Redesigning a small helical binder against a DNA repair protein, one mutant at a time

The target, methylated-DNA--protein-cysteine methyltransferase from Chloroflexota bacterium: MSFTGAVPTPYGEYWAGFTERGLARLAFPEDPPETCAAWLKQWDRATPVVEGLGLENDPRLRQLHEELNAYFAGQLRVFRTRLDLLGTPFQRLVYHALLGIPWGETRSYSQVAVAIGRPKAVRAVGAANGSNPVPILVPCHRVIGANGTLTGYGGGLDLKARLLAIEGLAPLTLGCEACGVTSDE
The starting binder, a minibinder of 69 residues: QKKKQTKEELEYQIYQTFYYMFESFKRDFKEAFKNGDFKEMFKLIKEFFKTFKNFKKYFKEDFLKSLAQ

Predicted starting complex, target first:
Amino acid sequence: MSFTGAVPTPYGEYWAGFTERGLARLAFPEDPPETCAAWLKQWDRATPVVEGLGLENDPRLRQLHEELNAYFAGQLRVFRTRLDLLGTPFQRLVYHALLGIPWGETRSYSQVAVAIGRPKAVRAVGAANGSNPVPILVPCHRVIGANGTLTGYGGGLDLKARLLAIEGLAPLTLGCEACGVTSDE
Amino acid sequence: QKKKQTKEELEYQIYQTFYYMFESFKRDFKEAFKNGDFKEMFKLIKEFFKTFKNFKKYFKEDFLKSLAQ
């Protein structure tokens, strides 16, 4: 059975979409309310989607809720929630490489391209990284520019910086902002 | 001082990477087999071993760190 459900966090209400195989979509609080259901239906039109389950209705939703909240609290470094990673063969290859980036570490887009055996596909790696259907658990936020810059993120650069900070990284682009003064004035 | 992953956490994370890589290969291979696409089946096998080798190399340092803990 496929379903969607809310995942409350201190940073807003996330939404999860599950298949029988695992978590297939994690939507940010700002995403349209239909995001998870639409994703599930895109990949399997025949399986009904039960929408709006609560934490009391499914143990996998409870597991995700516990893990995501522990992550935001800095108390969890490895997610055990099972994933159902959907995408093109190239996208899935990128996501598998992302899963191996340790908590508190980063990689450049070029390093990921080398890891997947496609050293020239740096732009395509960036596009796949940005299309990640399960952010945070598949750590696309751990991929940054070669010079340490935050070059993009589906949930916004502020969220990317927050996720890195939770992991004990003080991003260089936030160093000036952490001092309370930006250079744009 | 920055916190580090434990040996067990690093080992599980590396395991997850290979688990999903293998699951993805199995699903693609089953589809190619179902379609009778022998060229795609051969390509998938060849790319799987190349990817496995690349990932082993890419994550070797992380794995060695987990053994040292």
């Amino acid at each position: 059975m496929s379903f969607t459900g809310a995942v409350p966090t201190p940073y807003g209400e996330y939404w999860a979409g599950f298949t029988e195989r695992g978590l297939a979509r994690l939507a940010f609080p700002e995403d349209p309310p239909e995001t998870c259901a639409a994703w599930l239906k895109q990949w399997d039109r025949a399986t009904p989607v039960v929408e709006g389950l609560g934490l009391e209705n499914d143990p996998r939703l409870r597991q995700l809720h516990e893990e995501l909240n522990a992550y935001f609290a800095g108390q969890l470094r490895v997610f055990r929630t099972r994933l159902d990673l959907l995408g093109t063969p190239f996208q899935r290859l990128v996501y598998h490489a992302l899963l191996g980036i340790p908590w508190g570490e980063t990689r450049s887009y070029s390093q990921v391209a080398v890891a997947i055996g496609r050293p020239k596909a740096v732009r395509a790696v960036g596009a796949a990284n940005g299309s990640n259907p399960v952010p945070i658990l598949v750590p696309c936020h751990r991929v940054i520019g070669a010079n340490g810059t935050l070059t993009g993120y589906g949930g916004g650069l502020d969220l990317k910086a927050r996720l890195l900070a939770i992991e004990g990284l003080a991003p260089l682009t936030l160093g000036c902002e952490a001092c309370g003064v930006t250079s744009d004035e | 001082q920055k916190k580090k992953q434990t040996k067990e956490e690093l080992e599980y994370q590396i395991y997850q990477t290979f688990y999903y890589m293998f699951e993805s290969f199995k699903r693609d291979f089953k589809e190619a087999f179902k379609n009778g696409d022998f060229k795609e089946m051969f390509k998938l096998i060849k790319e799987f071993f190349k990817t496995f080798k690349n990932f082993k190399k890419y994550f070797k340092e992380d794995f060695l760190k987990s053994l040292a803990q």

Proteins of this family repair alkylated DNA by moving the alkyl group onto one of their own cysteines. The binder's site on the target combines a helix carrying R92, L93, H96, A97, L99 and G100 with a loop from R77 to L86, a second loop from I101 to R107, and a stretch from V114 to R118. It is therefore a nonpolar groove bordered by many arginines, with acidic D84 and E105 among them.

The starting binder met this site with a flexible N-terminal segment and two helices. On its first helix, E9 paired with the target's R77 and D28 with R92, while Y20 reached L83, H96 and L99. On its second helix, F55 lay across L93, H96, A97, A115 and I116, and D62 paired with R107.

All structures here are computed, and each effect was inferred by comparing how a structure prediction model scored the interfaces; nothing was measured. Each mutant was built from the running best, and replaced it only if predicted to bind better.

The first mutant carried K2A, K3Q, Y19V and R27K. In the binder, K2 hydrogen-bonded to the backbone of the target's G104, K3 lay against W103, Y19 covered R82, and R27 paired with D84 while sitting near R21. Under these substitutions, the interface with the target was predicted to become neither stronger nor weaker, so the starting binder remained the running best. A2, V19 and K27 kept little or no contact, but Q3 gained a hydrogen bond to R77 and stayed on W103. That gain may have offset the losses.

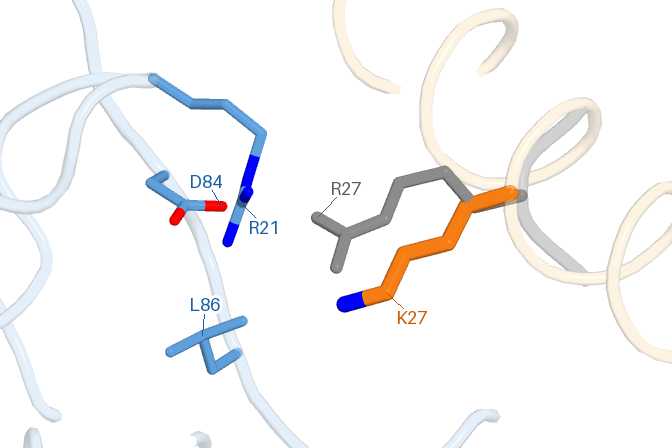
Close-up of R27K, with the old side chain in gray, the new one in orange and the target's R21, D84 and L86 in blue. These views use one predicted model apiece and draw its polar contacts as dashes; the description keeps to bonds found in a majority of the models.

The next mutant combined S24V, D28Y and F55L. Binder residue S24 hydrogen-bonded to the target's R92, D28 formed a salt bridge with the same arginine, and F55 covered its five-residue patch. The effect on binding, judged against the running best, was a large predicted reduction, and the substitutions were dropped. V24 and Y28 still lay against R92, but without the hydrogen bond or the salt bridge, and L55 kept only A97. Losing a charge pair and a broad aromatic contact together probably explains the drop, though their shares cannot be separated.

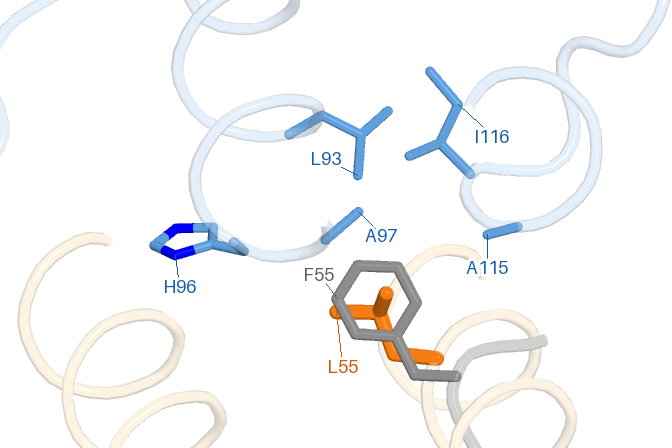
Close-up of F55L beside the target's L93, H96, A97, A115 and I116.

Another mutant carried E9D, Y19R, N54R and F59Y. In the running best, E9 lay along the target's R77 and V78 and paired with R77, Y19 covered R82, N54 made slight contact with A115, I116 and G117, and F59 rested on A97 and G100. This set within the binding region of the binder was predicted to disfavor binding to the target, and was not kept. D9 lost its salt bridge and R19 brought a positive charge up to R82. R54 settled on A115, I116 and G117, and Y59 gained a hydrogen bond to the backbone of H96. The charge changes may have outweighed these gains.

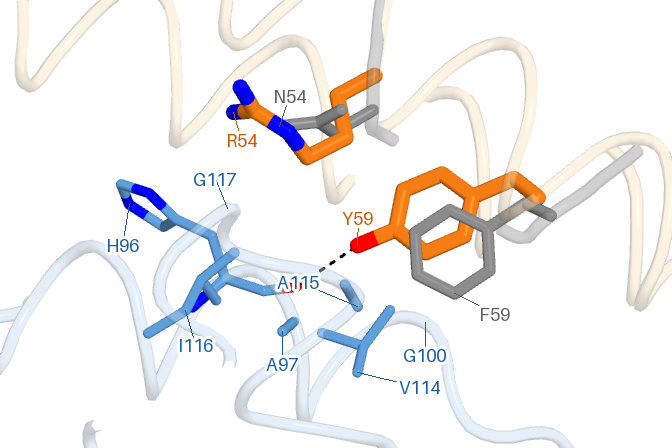
Close-up of N54R and F59Y near the target's H96, A97, G100, A115, I116 and G117.

The following mutant held T6D, E9Y, Y15E and D28L. Binder residue T6 only brushed the target's R77, E9 paired with R77, Y15 had no steady contact, and D28 paired with R92. The mutant's predicted binding fell far below that of the running best, which stayed in place. The model could not settle on a reliable placement, so no new contacts can be described. Two acidic partners of target arginines had been removed at once, a likely contributor.

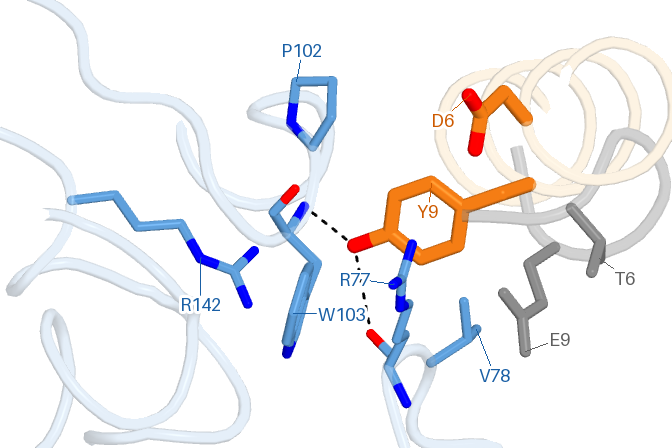
Close-up of T6D and E9Y near the target's R77, V78, P102, W103 and R142.

Next came K2Y, Q5F, R27D and N54V. K2 hydrogen-bonded to the backbone of the target's G104, Q5 did the same with R77 and W103 while also touching P102, R27 paired with D84, and N54 made light contact around I116. Carrying these four, the binder was probably a weaker one than the running best, and they were set aside. Y2 made only slight contact with G74 and I166. F5 lay on V78 and W103, D27 paired with R21 instead of D84, and V54 rested on A115 and G117. Phenylalanine's side chain cannot hydrogen-bond as glutamine's did, which may be part of the cost.

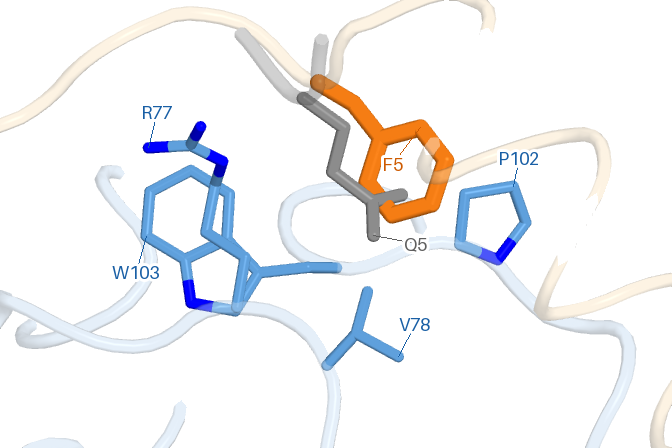
Close-up of Q5F near the target's R77, V78, P102 and W103.

A further mutant carried L10Y, T51N and S66Y. Binder residue L10 sat on the target's P102, T51 sat on L93, and S66 had no steady contact. Under these substitutions, the interface with the target was predicted to become stronger, and all three were carried forward in a new running best. Y10 and N51 kept their neighbors, while Y66 reached P102 and E105 and hydrogen-bonded to E105. Y58 exchanged a hydrogen bond with R107 for contacts at A97. The larger, partly polar side chain at 66 plausibly helped, but the three changes were not tested apart.

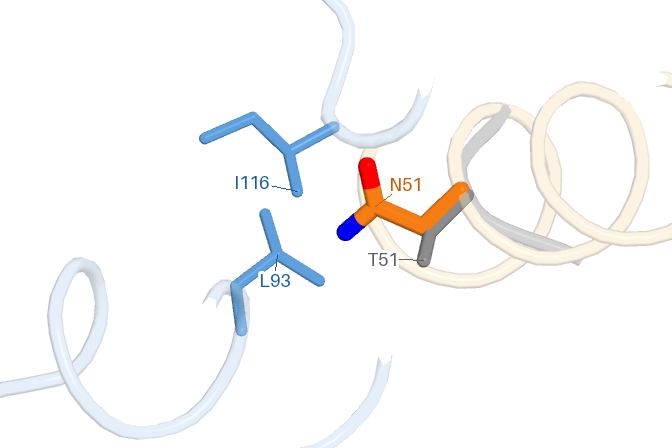
Close-up of T51N beside the target's L93 and I116.

From this new base, one mutant took Y12S, Y20F, D28Q and F55D. Y12 lay on the target's V78 and R80. Y20 packed against L83 and L99, its side chain hydrogen-bonding to the backbone of L83 and its own backbone to H96. D28 paired with R92, and F55 covered the patch around A97. The effect on binding, judged against the running best, was a large predicted reduction, so none was retained. No dependable complex emerged from which to read contacts. A charged aspartate facing a largely nonpolar patch is one likely cause among four changes.

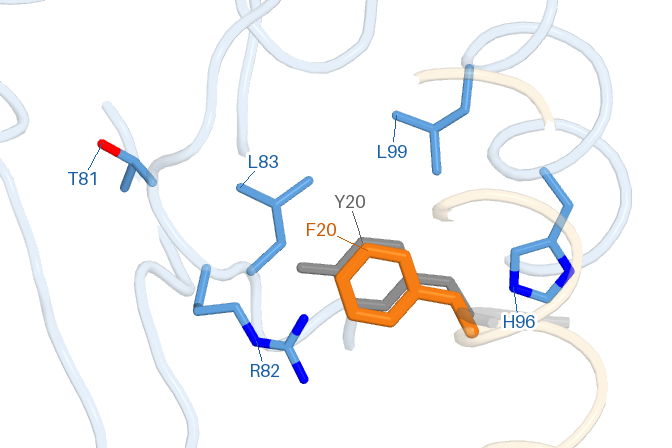
Close-up of Y20F, laid onto the earlier design's pose, near the target's T81, R82, L83, H96 and L99.

Another mutant combined E9K, Y19V, Y20L and F59V. E9 paired with the target's R77, Y19 now hydrogen-bonded to R82 as well as covering it, Y20 held L83, L99 and H96, and F59 rested on G100. These substitutions within the binding region of the binder were predicted to disfavor binding to the target strongly, and were discarded. The predicted placement was again too uncertain to interpret. K9 would have set a positive charge against R77 where a negative one had been, a plausible contributor alongside the lost aromatic rings.

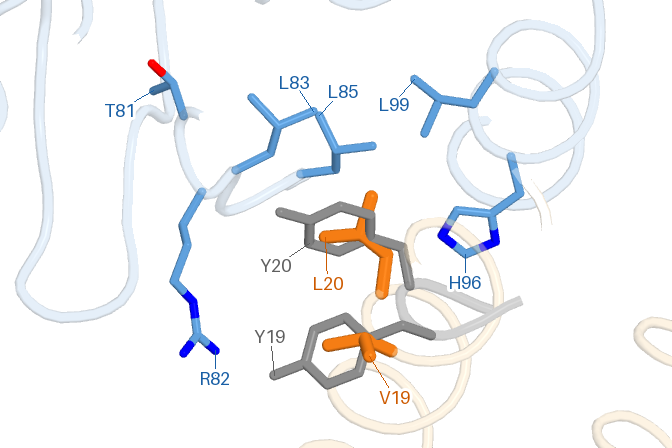
Close-up of Y19V and Y20L near the target's R82, L83, L85, H96 and L99.

The next set was K4R, M21L, N54S and D62E. K4 made slight contact with the target's R77 and W103, M21 with H96, and N54 with A115, I116 and G117. D62 paired with R107 and touched P102, but sat near the like-charged E105. The mutant's binding to the target was predicted to outperform the running best, and all four substitutions were carried forward. S54 hydrogen-bonded to the backbone of A115 and G117, and E62 kept the R107 salt bridge. R4 and L21 still made only light contact, while N51 gained a hydrogen bond to R118. The new polar contacts are a reasonable explanation, with credit shared across the set.

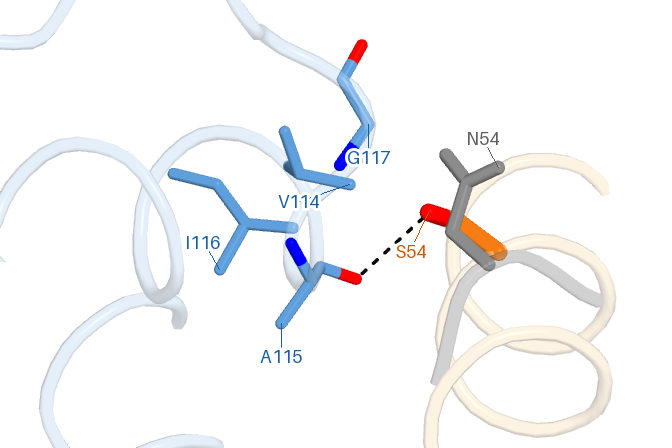
Close-up of N54S near the target's V114, A115, I116 and G117.

Building on that, a mutant carried K2P, D28E and N51L. K2 hydrogen-bonded to the backbone of the target's G104, D28 paired with R92, and N51 lay on L93 and hydrogen-bonded to R118. Carrying these, the binder was probably a much weaker one than the running best, which was left unchanged. P2 had no steady contact, E28 kept its salt bridge, and L51 stayed on L93 without the hydrogen bond. Leucine's nonpolar side chain cannot replace that bond, but the visible contacts do not account for so large a drop.

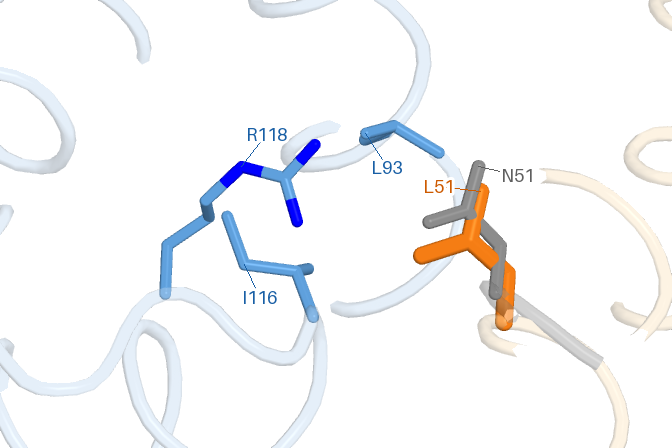
Close-up of N51L near the target's L93, I116 and R118.

Another mutant tried K2L, E9D, Y58N and F59N. K2 bonded to the target's G104 backbone, E9 paired with R77, Y58 lay on A115, and F59 rested on A97 and G100. Under these substitutions, the interface with the target was predicted to become weaker, and they were not adopted. L2 moved onto G168, D9 paired with R80 instead of R77, and N58 still touched A115, but N59 lost steady contact. T17 also lost its hydrogen bonds to the backbone of H96 and G100. A small polar asparagine is a poor substitute for phenylalanine's nonpolar ring, which likely contributed.

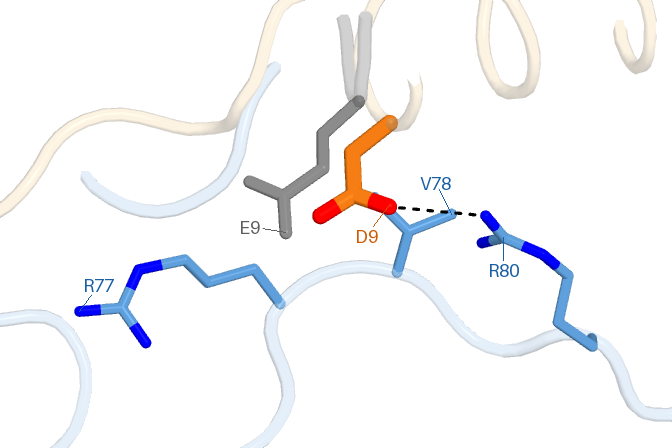
Close-up of E9D near the target's R77, V78 and R80.

Next were F55V, E62T, Y66R and Q69E. F55 spanned the target's L93, H96, A97, A115 and I116, E62 paired with R107, and Y66 and Q69 each lightly touched E105. The effect on binding, judged against the running best, was a large predicted reduction, and the earlier residues were restored. V55 kept only a slight touch on A115, T62 made marginal contact with R107, and E69 had none. R66 did form a salt bridge with E105. That gain apparently did not repay the lost aromatic surface and the lost charge pair.

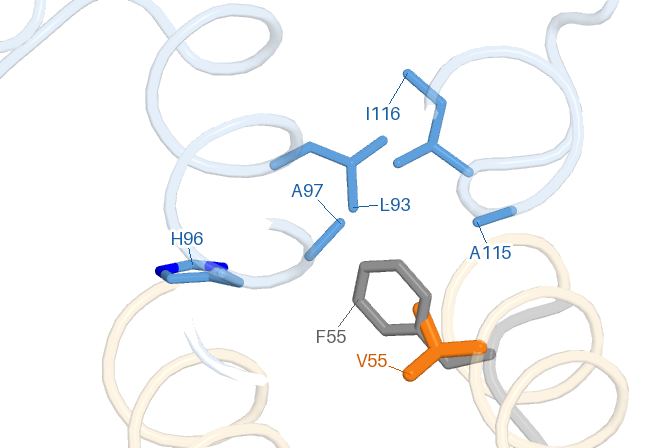
Close-up of F55V beside the target's L93, H96, A97, A115 and I116.

A mutant with Y20M, D28E, S54A and E62L followed. Y20 joined the target's L83, H96 and L99, D28 paired with R92, S54 hydrogen-bonded to the backbone of A115 and G117, and E62 paired with R107. This combination within the binding region of the binder was predicted to disfavor binding to the target strongly, and was rejected. M20 rested on L83, L85 and H96 without the tyrosine's hydrogen bonds, A54 sat on I116, and L62 only grazed R107. E28 kept its salt bridge. The loss of polar and charged partners together is the likeliest reason.

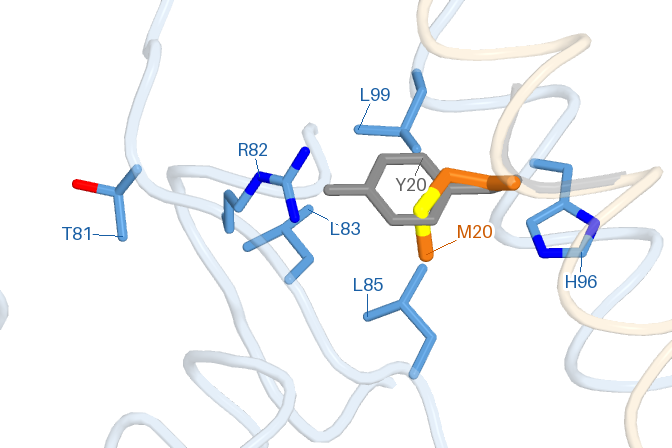
Close-up of Y20M near the target's R82, L83, L85, H96 and L99.

The next mutant held K3D, Q16I, R27Q and E62V. K3 sat near the like-charged R77 of the target, Q16 hydrogen-bonded to the backbone of F79, R27 touched R21 and paired with D84, and E62 paired with R107. The mutant's binding to the target was predicted to underperform the running best, which was kept. D3 lightly touched W103, I16 lost steady contact, Q27 only skimmed R21, and V62 made slight contact with P102 and R107. Two salt bridges and a hydrogen bond had gone, which fits the decline.

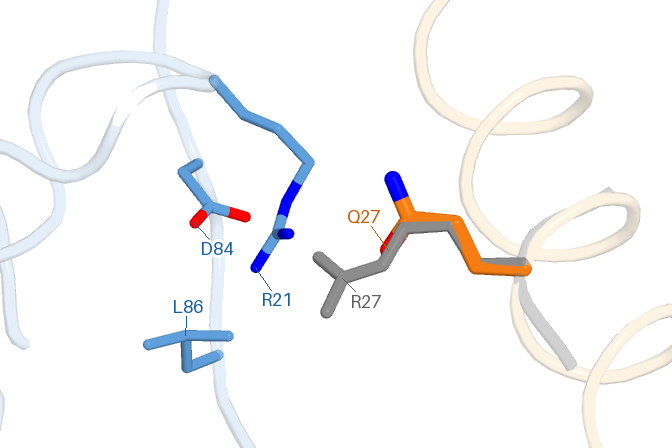
Close-up of R27Q near the target's R21, D84 and L86.

Another mutant combined E9F, Y12H and Y19F. E9 paired with the target's R77 and lay along V78, Y12 covered V78 and R80, and Y19 covered R82. Carrying these, the binder was probably a much weaker one than the running best, and they were abandoned. The model gave no trustworthy arrangement to examine. Phenylalanine at 9 carries no charge to pair with R77, a plausible part of the loss.

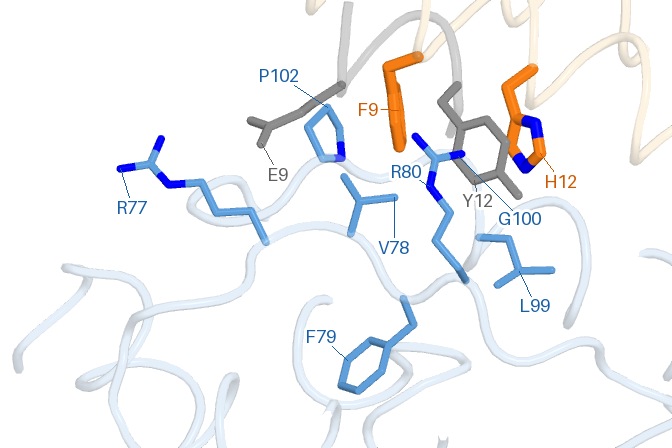
Close-up of E9F and Y12H near the target's R77, V78, F79, R80 and P102.

Then came E9Y, Y20N, F59M and E62R. E9 paired with the target's R77, Y20 joined L83, H96 and L99, F59 rested on A97 and G100, and E62 paired with R107. Under these substitutions, the interface with the target was predicted to become much weaker, and the running best stood. Its new contacts could not be read with confidence. Both acidic partners were gone, and R62 would have faced R107 with a like charge.

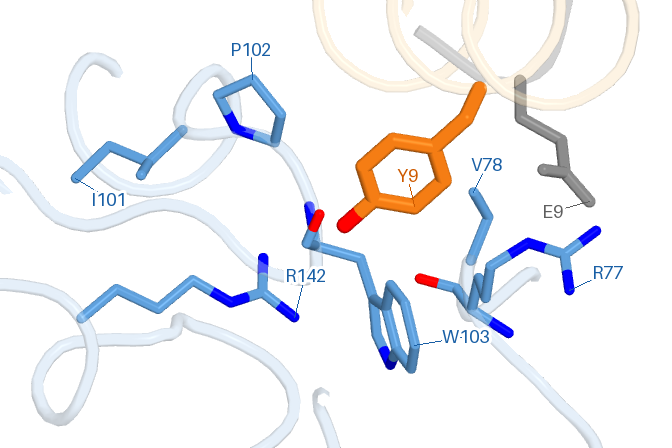
Close-up of E9Y, laid onto the earlier design's pose, near the target's R77, V78, P102, W103 and R142.

A mutant with K3G, E9R, T17V and Y19N was next. K3 sat near the target's R77, E9 paired with that arginine, T17 hydrogen-bonded to the backbone of H96 and G100, and Y19 covered R82. The effect on binding, judged against the running best, was a large predicted reduction, so these changes were dropped. The binder's position on the target was left unresolved. R9 would have opposed R77 with a like charge, a probable contributor.

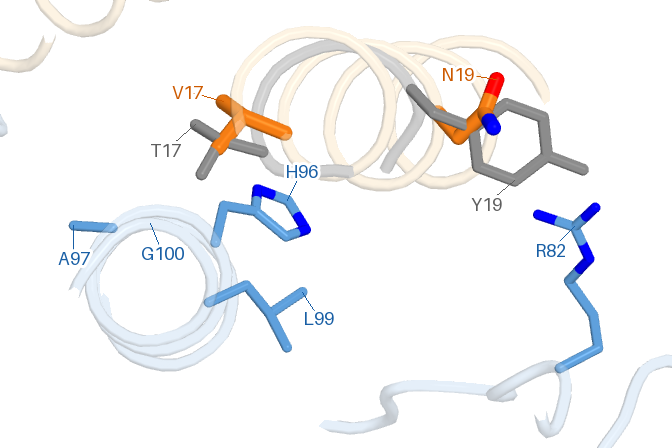
Close-up of T17V and Y19N, laid onto the earlier design's pose, near the target's R82, H96, A97, L99 and G100.

Another mutant carried T17A, F49I and F63Y. T17 hydrogen-bonded to the backbone of the target's H96 and G100, while F49 and F63 had no steady contact. This set was predicted to have a neutral influence on binding to the target, so the running best was retained. A17 kept only faint contact with H96, L99 and G100, and positions 49 and 63 still made none. Q5, S54 and Y58 gained hydrogen bonds to the target, which may have compensated for those T17 gave up.

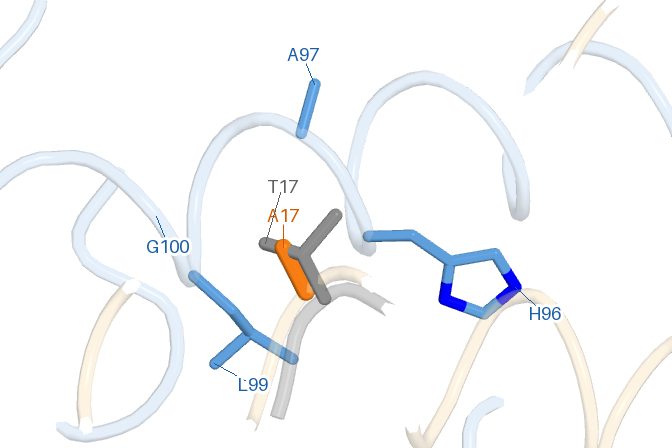
Close-up of T17A near the target's H96, A97, L99 and G100.

The overall best was therefore the mutant that had added K4R, M21L, N54S and D62E to L10Y, T51N and S66Y. Its predicted improvement over the starting binder was large, and its predicted interface was confident.

The final binder: QKKRQTKEEYEYQIYQTFYYLFESFKRDFKEAFKNGDFKEMFKLIKEFFKNFKSFKKYFKEEFLKYLAQ

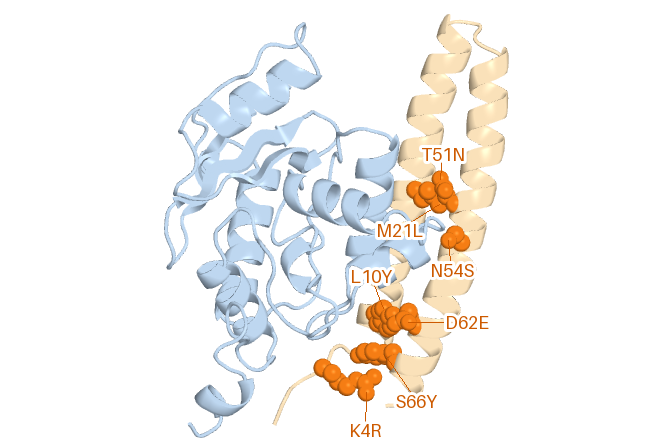
The whole final complex, with the target in pale blue, the binder in pale orange and the side chains that differ from the start as orange spheres.

What the predictions favor against this target is an aromatic core framed by acidic side chains. F55 sits at the center, on L93, H96, A97, A115 and I116; leucine, valine and aspartate there all appeared in mutants with large predicted losses. Y20 is similar: phenylalanine, leucine, methionine and asparagine all accompanied large losses, which favors a side chain both aromatic and able to hydrogen-bond. F59 also looks best left alone, since tyrosine, valine, asparagine and methionine all came with declines.

Around that core, the target's arginines favor negative charge. E9 faces R77, and every replacement, even aspartate, came with a loss. At 62, aspartate served and glutamate came in with an improvement, whereas threonine, leucine, valine and arginine came with losses. D28 faces R92; glutamate kept that salt bridge, yet both mutants carrying it fell sharply, so aspartate is the safer choice. Position 54 favors small and polar: serine arrived with a gain, while arginine, valine and alanine did not. At 51, asparagine was favored over leucine.

Other positions appear more forgiving. Alanine at 2, valine at 19, lysine at 27 and alanine at 17 each occurred in a mutant predicted to match its running best, although other changes at 2, 19 and 27, and valine at 17, came with losses. The main things to avoid are positive charge facing R77 or R107, and trimming or charging the residue at 55. Because substitutions were always tested in groups, these remain leanings rather than proven effects of single residues.